Scientist: The surface this binder covers is a stretch of beta strands, with neighbouring loop and helix residues, on protein-L-isoaspartate O-methyltransferase from Thiohalorhabdus denitrificans.

The target is: MTSARTRERMVAGLRDRGIGNEEVLAAMGRVPRHLFVDEALATRAYEETALPIGWGQTLSQPWEVARMTEAVLEFEPRRVLDVGAGSGYQSAVLAELVESVWAVELLPRLARRGRQNLRGLGYANVHFRVGDGRTAWRDRAPFDAGLAAASADSPPQELFGQIRVGGCLVGPVEVGEEQRLLRWVREPDGVRAEDLGPCHFVPLRQPEGASSS

The starting 63-residue minibinder is: MELVIDRDQAENSEALKEIVKEYLKNKKLSDETVEIITALTVYFVLLGYKVKLDKDARIMLIL

In silico complex, binder last:
Amino acid sequence: MTSARTRERMVAGLRDRGIGNEEVLAAMGRVPRHLFVDEALATRAYEETALPIGWGQTLSQPWEVARMTEAVLEFEPRRVLDVGAGSGYQSAVLAELVESVWAVELLPRLARRGRQNLRGLGYANVHFRVGDGRTAWRDRAPFDAGLAAASADSPPQELFGQIRVGGCLVGPVEVGEEQRLLRWVREPDGVRAEDLGPCHFVPLRQPEGASSS
Amino acid sequence: MELVIDRDQAENSEALKEIVKEYLKNKKLSDETVEIITALTVYFVLLGYKVKLDKDARIMLIL
Repeated sequence: MTSARTRERMVAGLRDRGIGNEEVLAAMGRVPRHLFVDEALATRAYEETALPIGWGQTLSQPWEVARMTEAVLEFEPRRVLDVGAGSGYQSAVLAELVESVWAVELLPRLARRGRQNLRGLGYANVHFRVGDGRTAWRDRAPFDAGLAAASADSPPQELFGQIRVGGCLVGPVEVGEEQRLLRWVREPDGVRAEDLGPCHFVPLRQPEGASSS
Repeated sequence: MELVIDRDQAENSEALKEIVKEYLKNKKLSDETVEIITALTVYFVLLGYKVKLDKDARIMLIL
């Protein structure tokens, strides 16, 4: 069932698991997550699980989307960079909450799908490009905050310069055998790294080659 | 005092861990917090960052 009641159950589960920002919870109750996955997976869209979206890529679990959104919103951002936008779900949740979203996806066919999903739902405040997330929106920087879920193995130094002083970048990194969610806060003399705890962004593998386009 | 550490002080990850843990020894941090700060600091240093741990053990990447 893909009804509003199904989304309400997902939201109740997120609250039970410690998501405390009611604006984030309300936004996730409005965004039809099932439209961001293959139709065959629509009945599973509101489960607490990552779902394949093609080309070796996945849509993160609802909890991880909520947690990253909360972490970014603590900085009260207006203009938010979304690197690795995938099918567009994270961007749609952000678009409910911030002035504008600047989304980028490396894989052209996935990007086309993500753009179509966002346009079909009327998110006029999401700007979407295909390209390298480290550079694709440099001409529109600075941003107040960013998310970098697709860059799980290092903080891309190119993104720090695109975040305003006093803003933040949020994303997973792999440290040893564990994934940690980090927040990097841009300060005048550097970047402060904050550990937000363990996470399970699937997969940490690099994207499939061109054949999976 | 602050600890400033980079790749030039690290022939291997174990040597880096010892430096960081020695610095954190008297900071009144839980063992779990020490392990997390140590692991993240070593991770950033091995990626090529110069890292500062301030008196409150906050991790600063010097750009």

Colleague: The binder meets that surface through its second helix, third strand and nearby loops. Residues numbered up to 63 here are the binder's, and those from 150 upward are the target's. All structures and binding changes are computed predictions, not measurements. Each round is compared with the baseline, the best design so far.

Scientist: In the binder, Tyr43 hydrogen-bonds to the target's Ser154 backbone and touches Val173 and Val175, Phe44 contacts Leu182 and Ala193, and Ile59 pairs backbones with Ala193. Are Y43F, F44L and I59N together expected to increase affinity?

Colleague: No; a large decrease is expected. The binder has no reliable placement, so contacts cannot show which mutation is responsible.

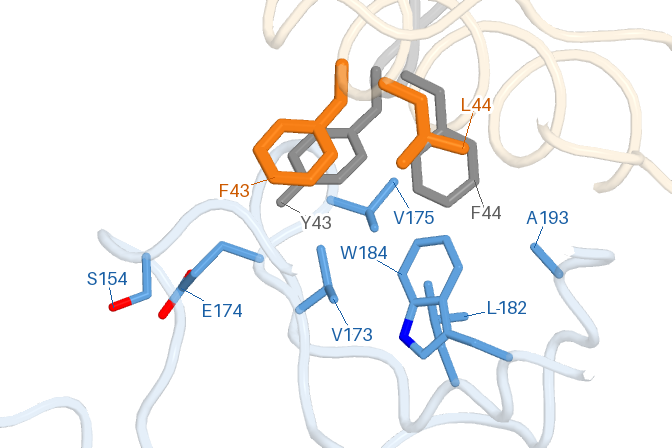
Y43F and F44L near target Ser154, Val173, Leu182 and Ala193, with old side chains gray, new ones orange and target residues blue. Only one of the repeated predictions is pictured each time, with dashes for its possible hydrogen bonds; the text follows the consensus of the predictions, so the two can differ.

Scientist: Ile36 rests against Arg180 and Asp195, Phe44 against Leu182 and Ala193, and Arg58 against Arg192. What would you expect from I36G, F44W and R58K?

Colleague: Expect much weaker binding. Gly36 loses steady contact, Lys58 keeps Arg192, and Trp44 adds Pro155 and Trp184. Despite gains elsewhere, Leu40 loses Leu182, and Tyr43 loses Val173 and its hydrogen bond. The bulky tryptophan may displace the helix, while glycine may loosen it.

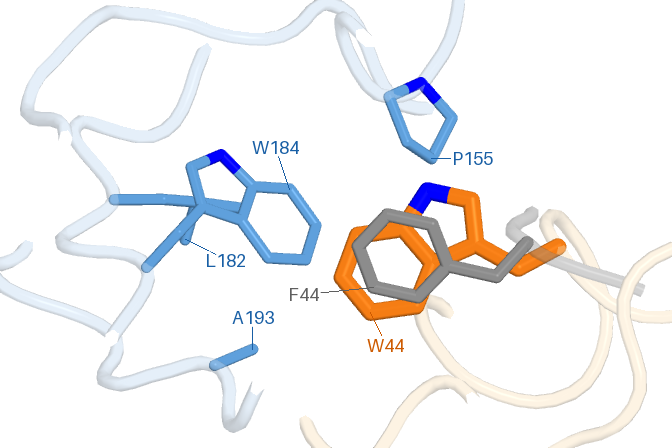
F44W beside target Pro155, Leu182, Trp184 and Ala193.

Scientist: Ala39 grazes Val175, Leu40 contacts Leu182 and Asp195, and Leu61 touches Phe160 while pairing backbones with Val191. I'm thinking about A39I, L40Q and L61A. Worth it?

Colleague: Probably not; binding is predicted to fall sharply, with no dependable bound arrangement. Making one leucine polar and shortening the other plausibly removes hydrophobic packing from both helix and strand.

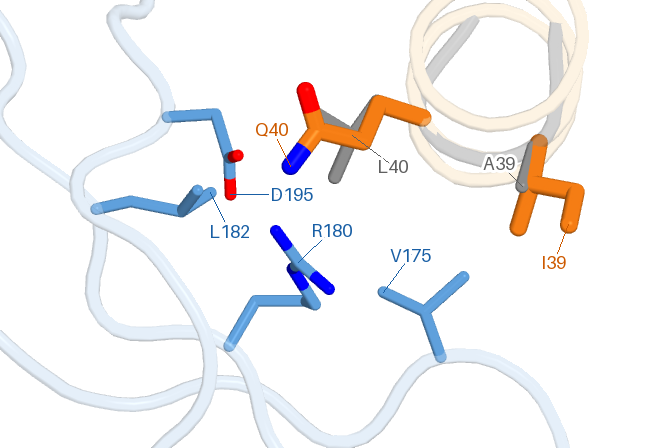
L40Q and A39I, overlaid on the baseline pose, near target Val175, Leu182 and Asp195.

Scientist: Should I prioritize L40A, R58Y and I59M? Leu40 lies against Leu182 and Asp195, Arg58 against Arg192, and Ile59 against Ala193.

Colleague: No, deprioritize them; predicted binding falls steeply, and the binder's position becomes uncertain. Alanine may be too short to reach Leu182, though its effect is not isolated.

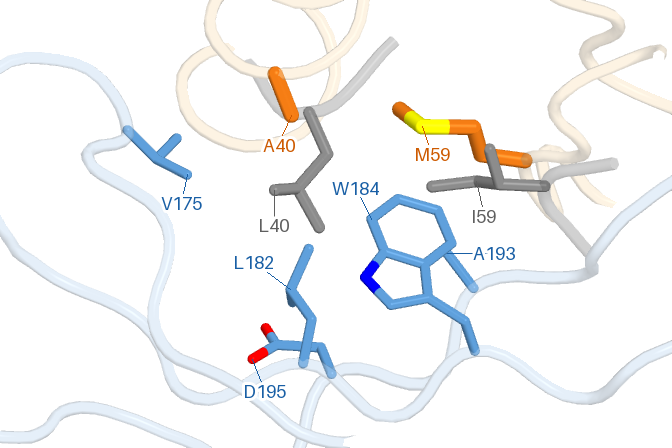
I59M and L40A near target Leu182, Ala193 and Asp195.

Scientist: Ile36 touches Arg180 and Asp195, Leu40 touches Leu182 and Asp195, and the loop residue Tyr49 meets Gln157 and Phe160. Are I36H, L40M and Y49Q expected to raise affinity?

Colleague: No; a large drop is expected. His36 hydrogen-bonds to Asp195, Gln49 does so to Gln157, and Met40 adds Val175. However, Tyr43 trades its Ser154 bond for one to Glu174, Phe44 loses Ala193, and Leu63 loses Val191. The new polar contacts may not repay the lost packing.

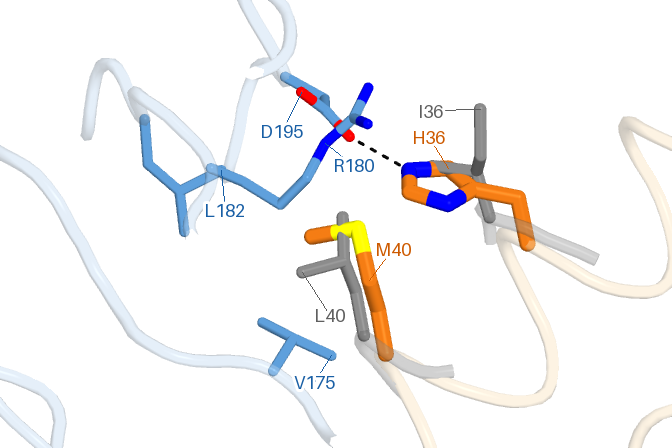
L40M and I36H beside target Val175, Arg180, Leu182 and Asp195.

Scientist: Phe44 sits on Leu182 and Ala193, Arg58 on Arg192, and Leu61 on Phe160. What would you expect with F44Y, R58D and L61I?

Colleague: Much weaker binding is predicted. Tyr44 hydrogen-bonds to Trp184 but leaves its former partners, and Asp58 has no stable contact. Ile61 keeps the backbone bond to Val191, yet both it and Tyr49 lose Phe160. Uncovering that aromatic ring probably contributes.

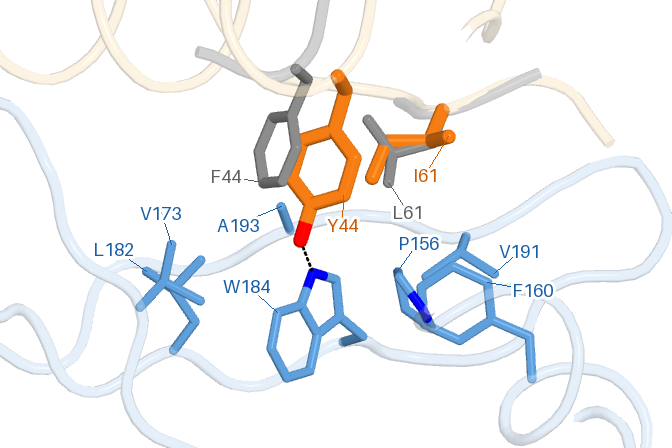
F44Y and L61I near target Phe160, Leu182, Trp184 and Val191.

Scientist: Ala39 skims Val175, Leu40 meets Leu182 and Asp195, Ile59 meets Ala193, and Leu61 meets Phe160. Are A39L, L40E, I59L and L61Q worth a round?

Colleague: Probably not; a severe loss of binding is predicted, without a trustworthy complex. Glu40 would put negative charge near Asp195, and Gln61 a polar group against Phe160, either of which could hurt.

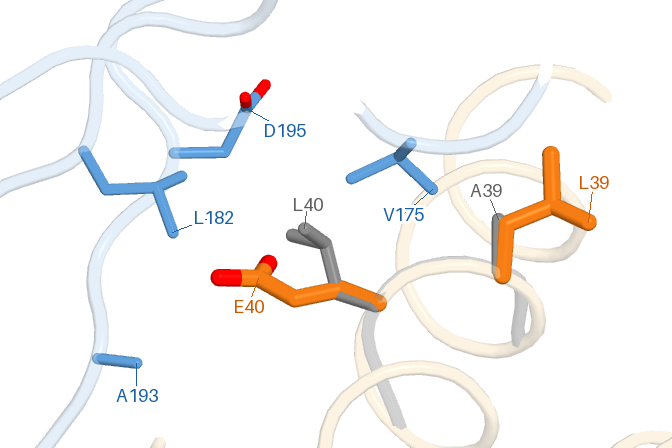
L40E and A39L, overlaid on the baseline pose, near target Val175, Leu182 and Asp195.

Scientist: Should I prioritize A39Y, F44V, Y49F and L61Y? Ala39 is just within reach of Val175, Phe44 covers Leu182 and Ala193, and Tyr49 and Leu61 share Phe160.

Colleague: No; computed binding falls a long way, and no clear docking emerges. These changes in size may spoil the fit, but there are no contacts to confirm that.

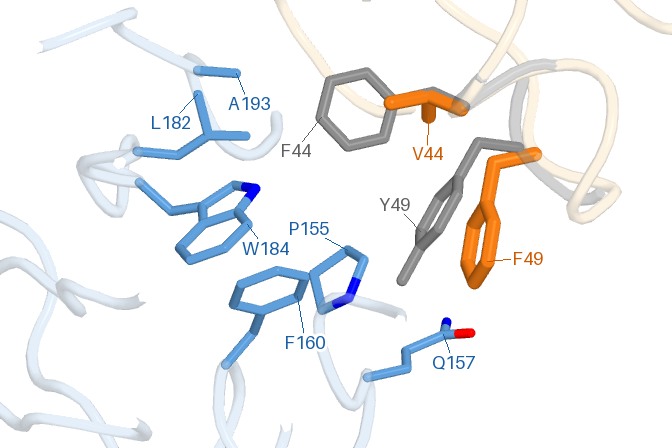
Y49F and F44V, overlaid on the baseline pose, near target Gln157, Phe160, Leu182 and Ala193.

Scientist: Tyr43 contacts Ser154, Val173 and Val175, Leu47 on the same helix brushes Ser154, and Leu61 contacts Phe160. Are Y43E, L47F and L61F expected to increase affinity?

Colleague: No; a large decrease is expected, and the binding geometry is unresolved. Burying a charged glutamate beside the target's valines is one plausible cost.

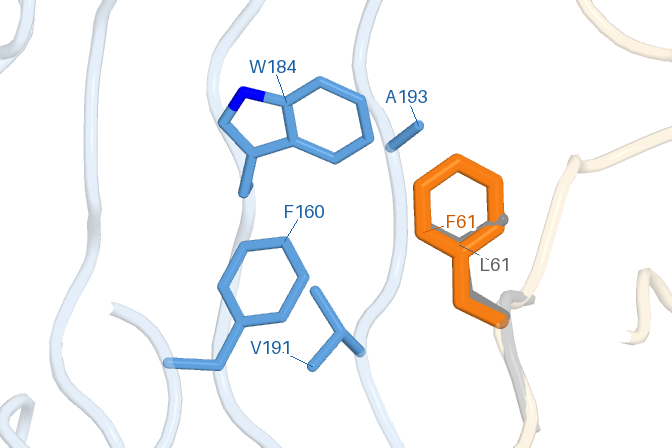
L61F among target Phe160, Trp184, Val191 and Ala193.

Scientist: Leu40 touches Leu182 and Asp195, Tyr43 touches Ser154 and those valines, and Met60 lies along Gly190, Val191 and Arg192. What would you expect from L40V, Y43W and M60I?

Colleague: Expect far weaker binding, with no convincing placement. Valine is shorter than leucine and less suited to a helix, and tryptophan may crowd its site, but the cause remains open.

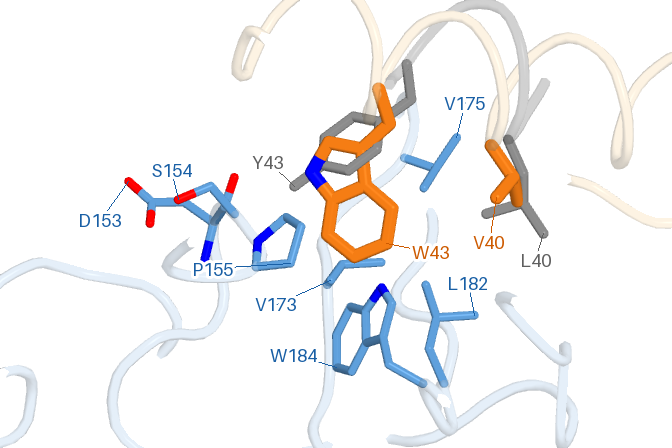
Y43W and L40V, overlaid on the baseline pose, near target Ser154, Val173, Val175 and Leu182.

Scientist: I'm thinking about Y43L, F44L and M60L. That replaces the ring against Val173 and Val175, the ring against Leu182 and Ala193, and the methionine along Gly190 to Arg192. Worth it?

Colleague: Probably not; binding is predicted to fall. Leu60 keeps methionine's contacts, but Leu43 only grazes Val173 and Glu174, and Leu44 shifts to Trp184. Ile36 and Leu40 lose Asp195. Leucine seems to fill position 43 less well than the ring.

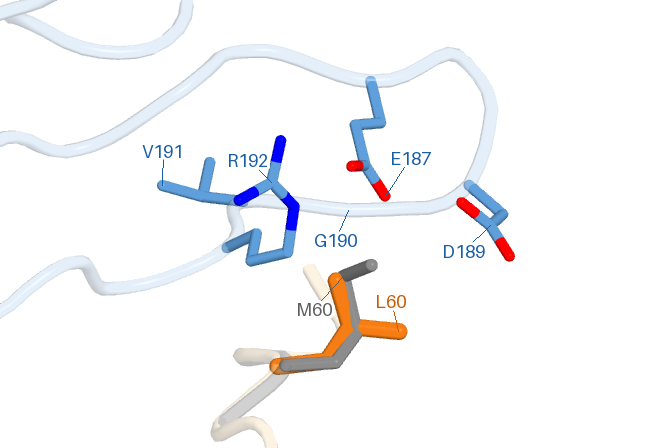
M60L beside target Gly190, Val191 and Arg192.

Scientist: Should I prioritize Y43F, F44H and M60F? Again, Tyr43 bonds to Ser154 and touches the valines, Phe44 meets Leu182 and Ala193, and Met60 spans Gly190 to Arg192.

Colleague: Yes, prioritize them; predicted binding rises, and all three enter the baseline. Phe43 keeps Val173 and Val175 without the hydroxyl, His44 hydrogen-bonds to Trp184, and Phe60 rests on Arg192. Leu40 gains Val175, and Leu61 adds packing against Val191. Histidine may supply a compact polar partner, and an aromatic face can suit arginine, but no single mutation can take the credit.

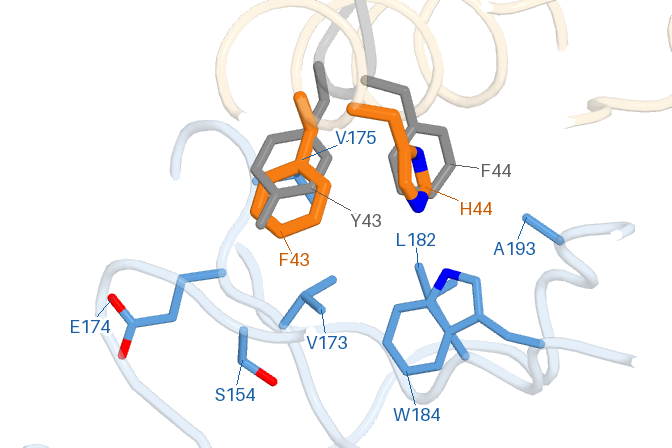
Y43F and F44H near target Val173, Val175, Leu182 and Trp184.

Scientist: Now Leu40 touches Val175, Leu182 and Asp195, Phe43 covers Val173 and Val175, and Leu47 skims the Ala152 to Pro155 loop. Are L40Y, F43N and L47M expected to raise affinity?

Colleague: No; a steep decline is expected, with no settled binding position. Small, polar asparagine probably covers the valines poorly, and Tyr40 may be too bulky.

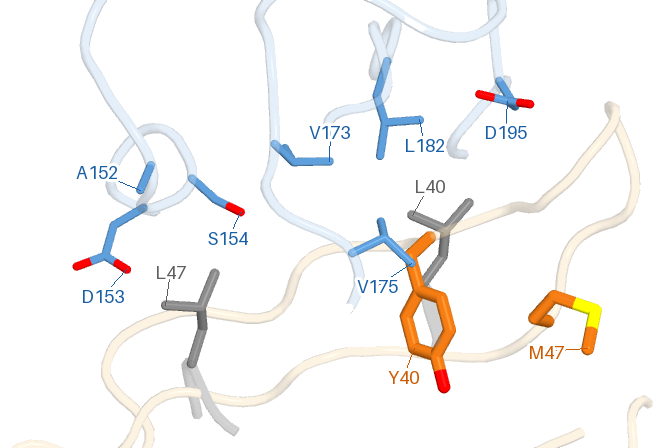
L40Y and L47M near target Ser154, Val175, Leu182 and Asp195.

Scientist: Ile36 contacts Arg180, and Ala39 brushes Val175. Tyr49 touches Gln157 and Phe160 and hydrogen-bonds to the Pro155 and Gln157 backbone. What would you expect from I36K, A39Y and Y49L?

Colleague: Expect weaker binding, likely. Lys36 forms a salt bridge with Asp195 but sits near positively charged Arg180. Tyr39 leans on Val175, and Leu49 retains only Gln157. Repulsion and the lost Tyr49 contacts may outweigh the gains, which include a backbone bond from Leu47 to Gln157.

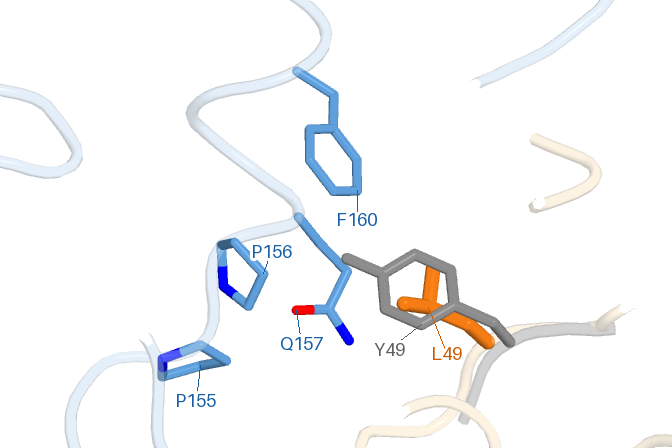
Y49L beside target Pro155, Pro156, Gln157 and Phe160.

Scientist: With Ile36 on Arg180, Ala39 lightly meeting Val175, and His44 bonded to Trp184, are I36V, A39S and H44E worth it?

Colleague: Probably not; a major loss of binding is predicted, and the complex is poorly defined. Glutamate may be costly to bury near Trp184, while valine and serine could weaken the helix.

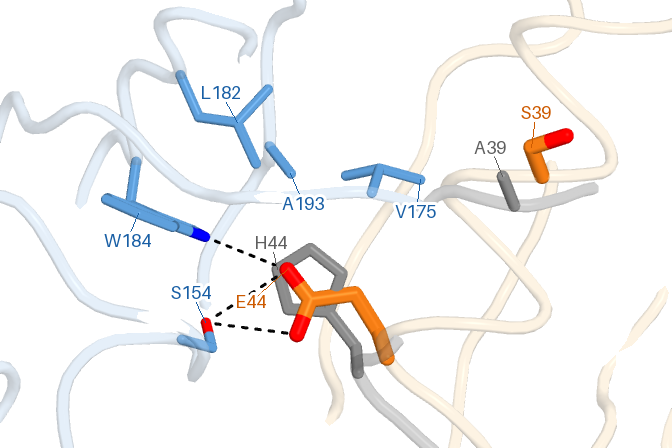
H44E and A39S near target Val175, Leu182 and Trp184.

Scientist: Leu40 contacts Val175, Leu182 and Asp195, Ile59 contacts Ala193, Phe60 contacts Arg192, and the terminal Leu63 contacts Phe160 and Val191. Should I prioritize L40Q, I59Q, F60H and L63I?

Colleague: No, deprioritize them; modelled binding falls sharply. His60 keeps Arg192, but Gln40 loses Leu182 and Ile63 loses Phe160. Gln59 preserves the backbone bond to Ala193 without the packing. Strand pairing apparently needs hydrophobic support around it.

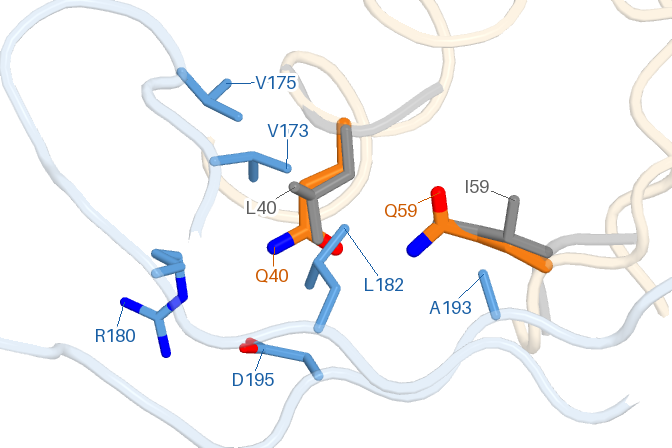
L40Q and I59Q near target Val175, Leu182, Ala193 and Asp195.

Scientist: The loop residues Met1 and Arg7 have no lasting target contact. Leu47 skims Ala152 to Pro155, and Tyr49 bonds to the Pro155 and Gln157 backbone while touching Phe160. Are M1Q, R7K, L47G and Y49I expected to increase affinity?

Colleague: Yes, an increase is expected, and all four join the baseline. Gly47 makes a backbone hydrogen bond to Gln157, and Ile49 nestles against Pro155 and Gln157. Phe43 gains Asp153 and Ser154, and Leu40 gains Arg180. Less bulk may let the helix settle closer to the target's loop. Gln1 and Lys7 remain out of steady contact, though this round cannot separate their effects.

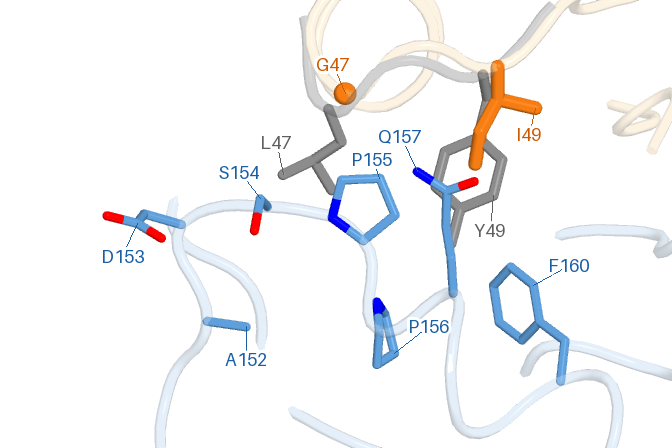
Y49I and L47G beside target Asp153, Ser154, Pro155 and Gln157.

Scientist: Phe43 now touches Asp153, Ser154, Pro155, Val173 and Val175. Ile49 meets Pro155 and Gln157, and Leu61 meets Phe160 and Val191. What would you expect from F43I, I49N and L61Q?

Colleague: Expect much weaker binding. Ile43 keeps only Pro155, Asn49 hardly reaches Gln157, and Gln61 retains just its backbone bond to Val191. Leu40 also loses Arg180. Lost nonpolar packing across the interface is the likely reason.

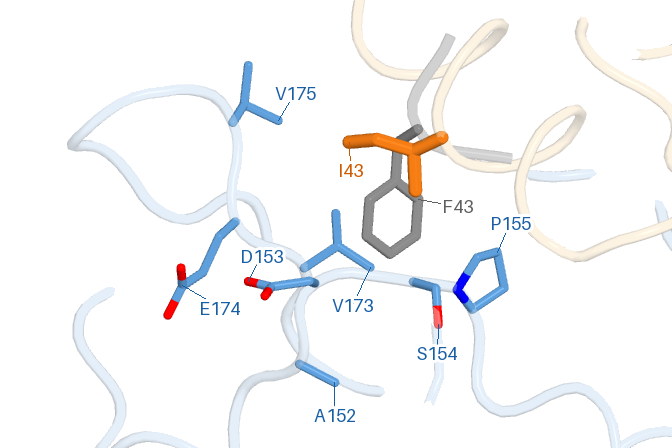
F43I near target Asp153, Ser154, Pro155, Val173 and Val175.

Scientist: Which design comes out best overall?

Colleague: The one carrying Y43F, F44H and M60F together with M1Q, R7K, L47G and Y49I. It is predicted to bind far better than the start, with a confidently modelled interface.

Its sequence is: QELVIDKDQAENSEALKEIVKEYLKNKKLSDETVEIITALTVFHVLGGIKVKLDKDARIFLIL

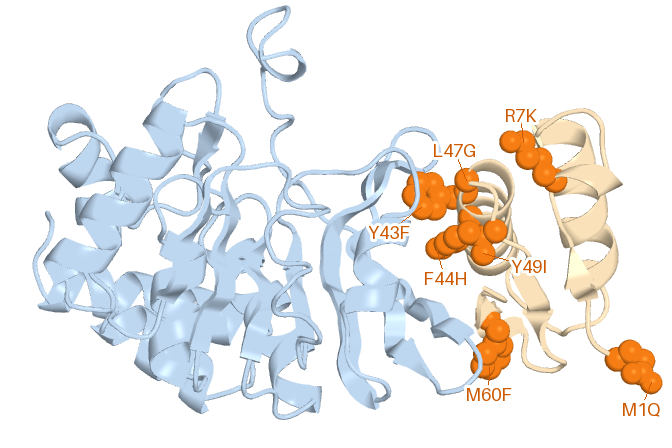
The final complex, with the target pale blue, the binder pale orange and side chains that differ from the start as orange spheres.

Scientist: So what does this target want from a binder?

Colleague: The predictions favor a largely hydrophobic helix face beside a paired strand. On the binder's helix, that means Ile36 against Arg180, Leu40 over Val175 and Leu182, Phe43 between the target's loop and valines, and a compact hydrogen-bonding histidine at 44 for Trp184. Glycine at 47 together with isoleucine at 49 suits the surface around Pro155 and Gln157.

Along the strand, they favor Ile59 and Leu61 for backbone bonds to Ala193 and Val191 backed by nonpolar packing, Phe60 against Arg192, and leucines at 61 and 63 covering Phe160.

They disfavor designs that replace Leu40, remove the ring at 43, put glutamate at 40, 43 or 44, or make 59 or 61 polar. Because the mutations come in groups, these preferences are inferences: Y43F appears in both a large predicted loss and a predicted gain. Above all, the predictions favor keeping the hydrophobic packing intact over trading it for an extra hydrogen bond or salt bridge.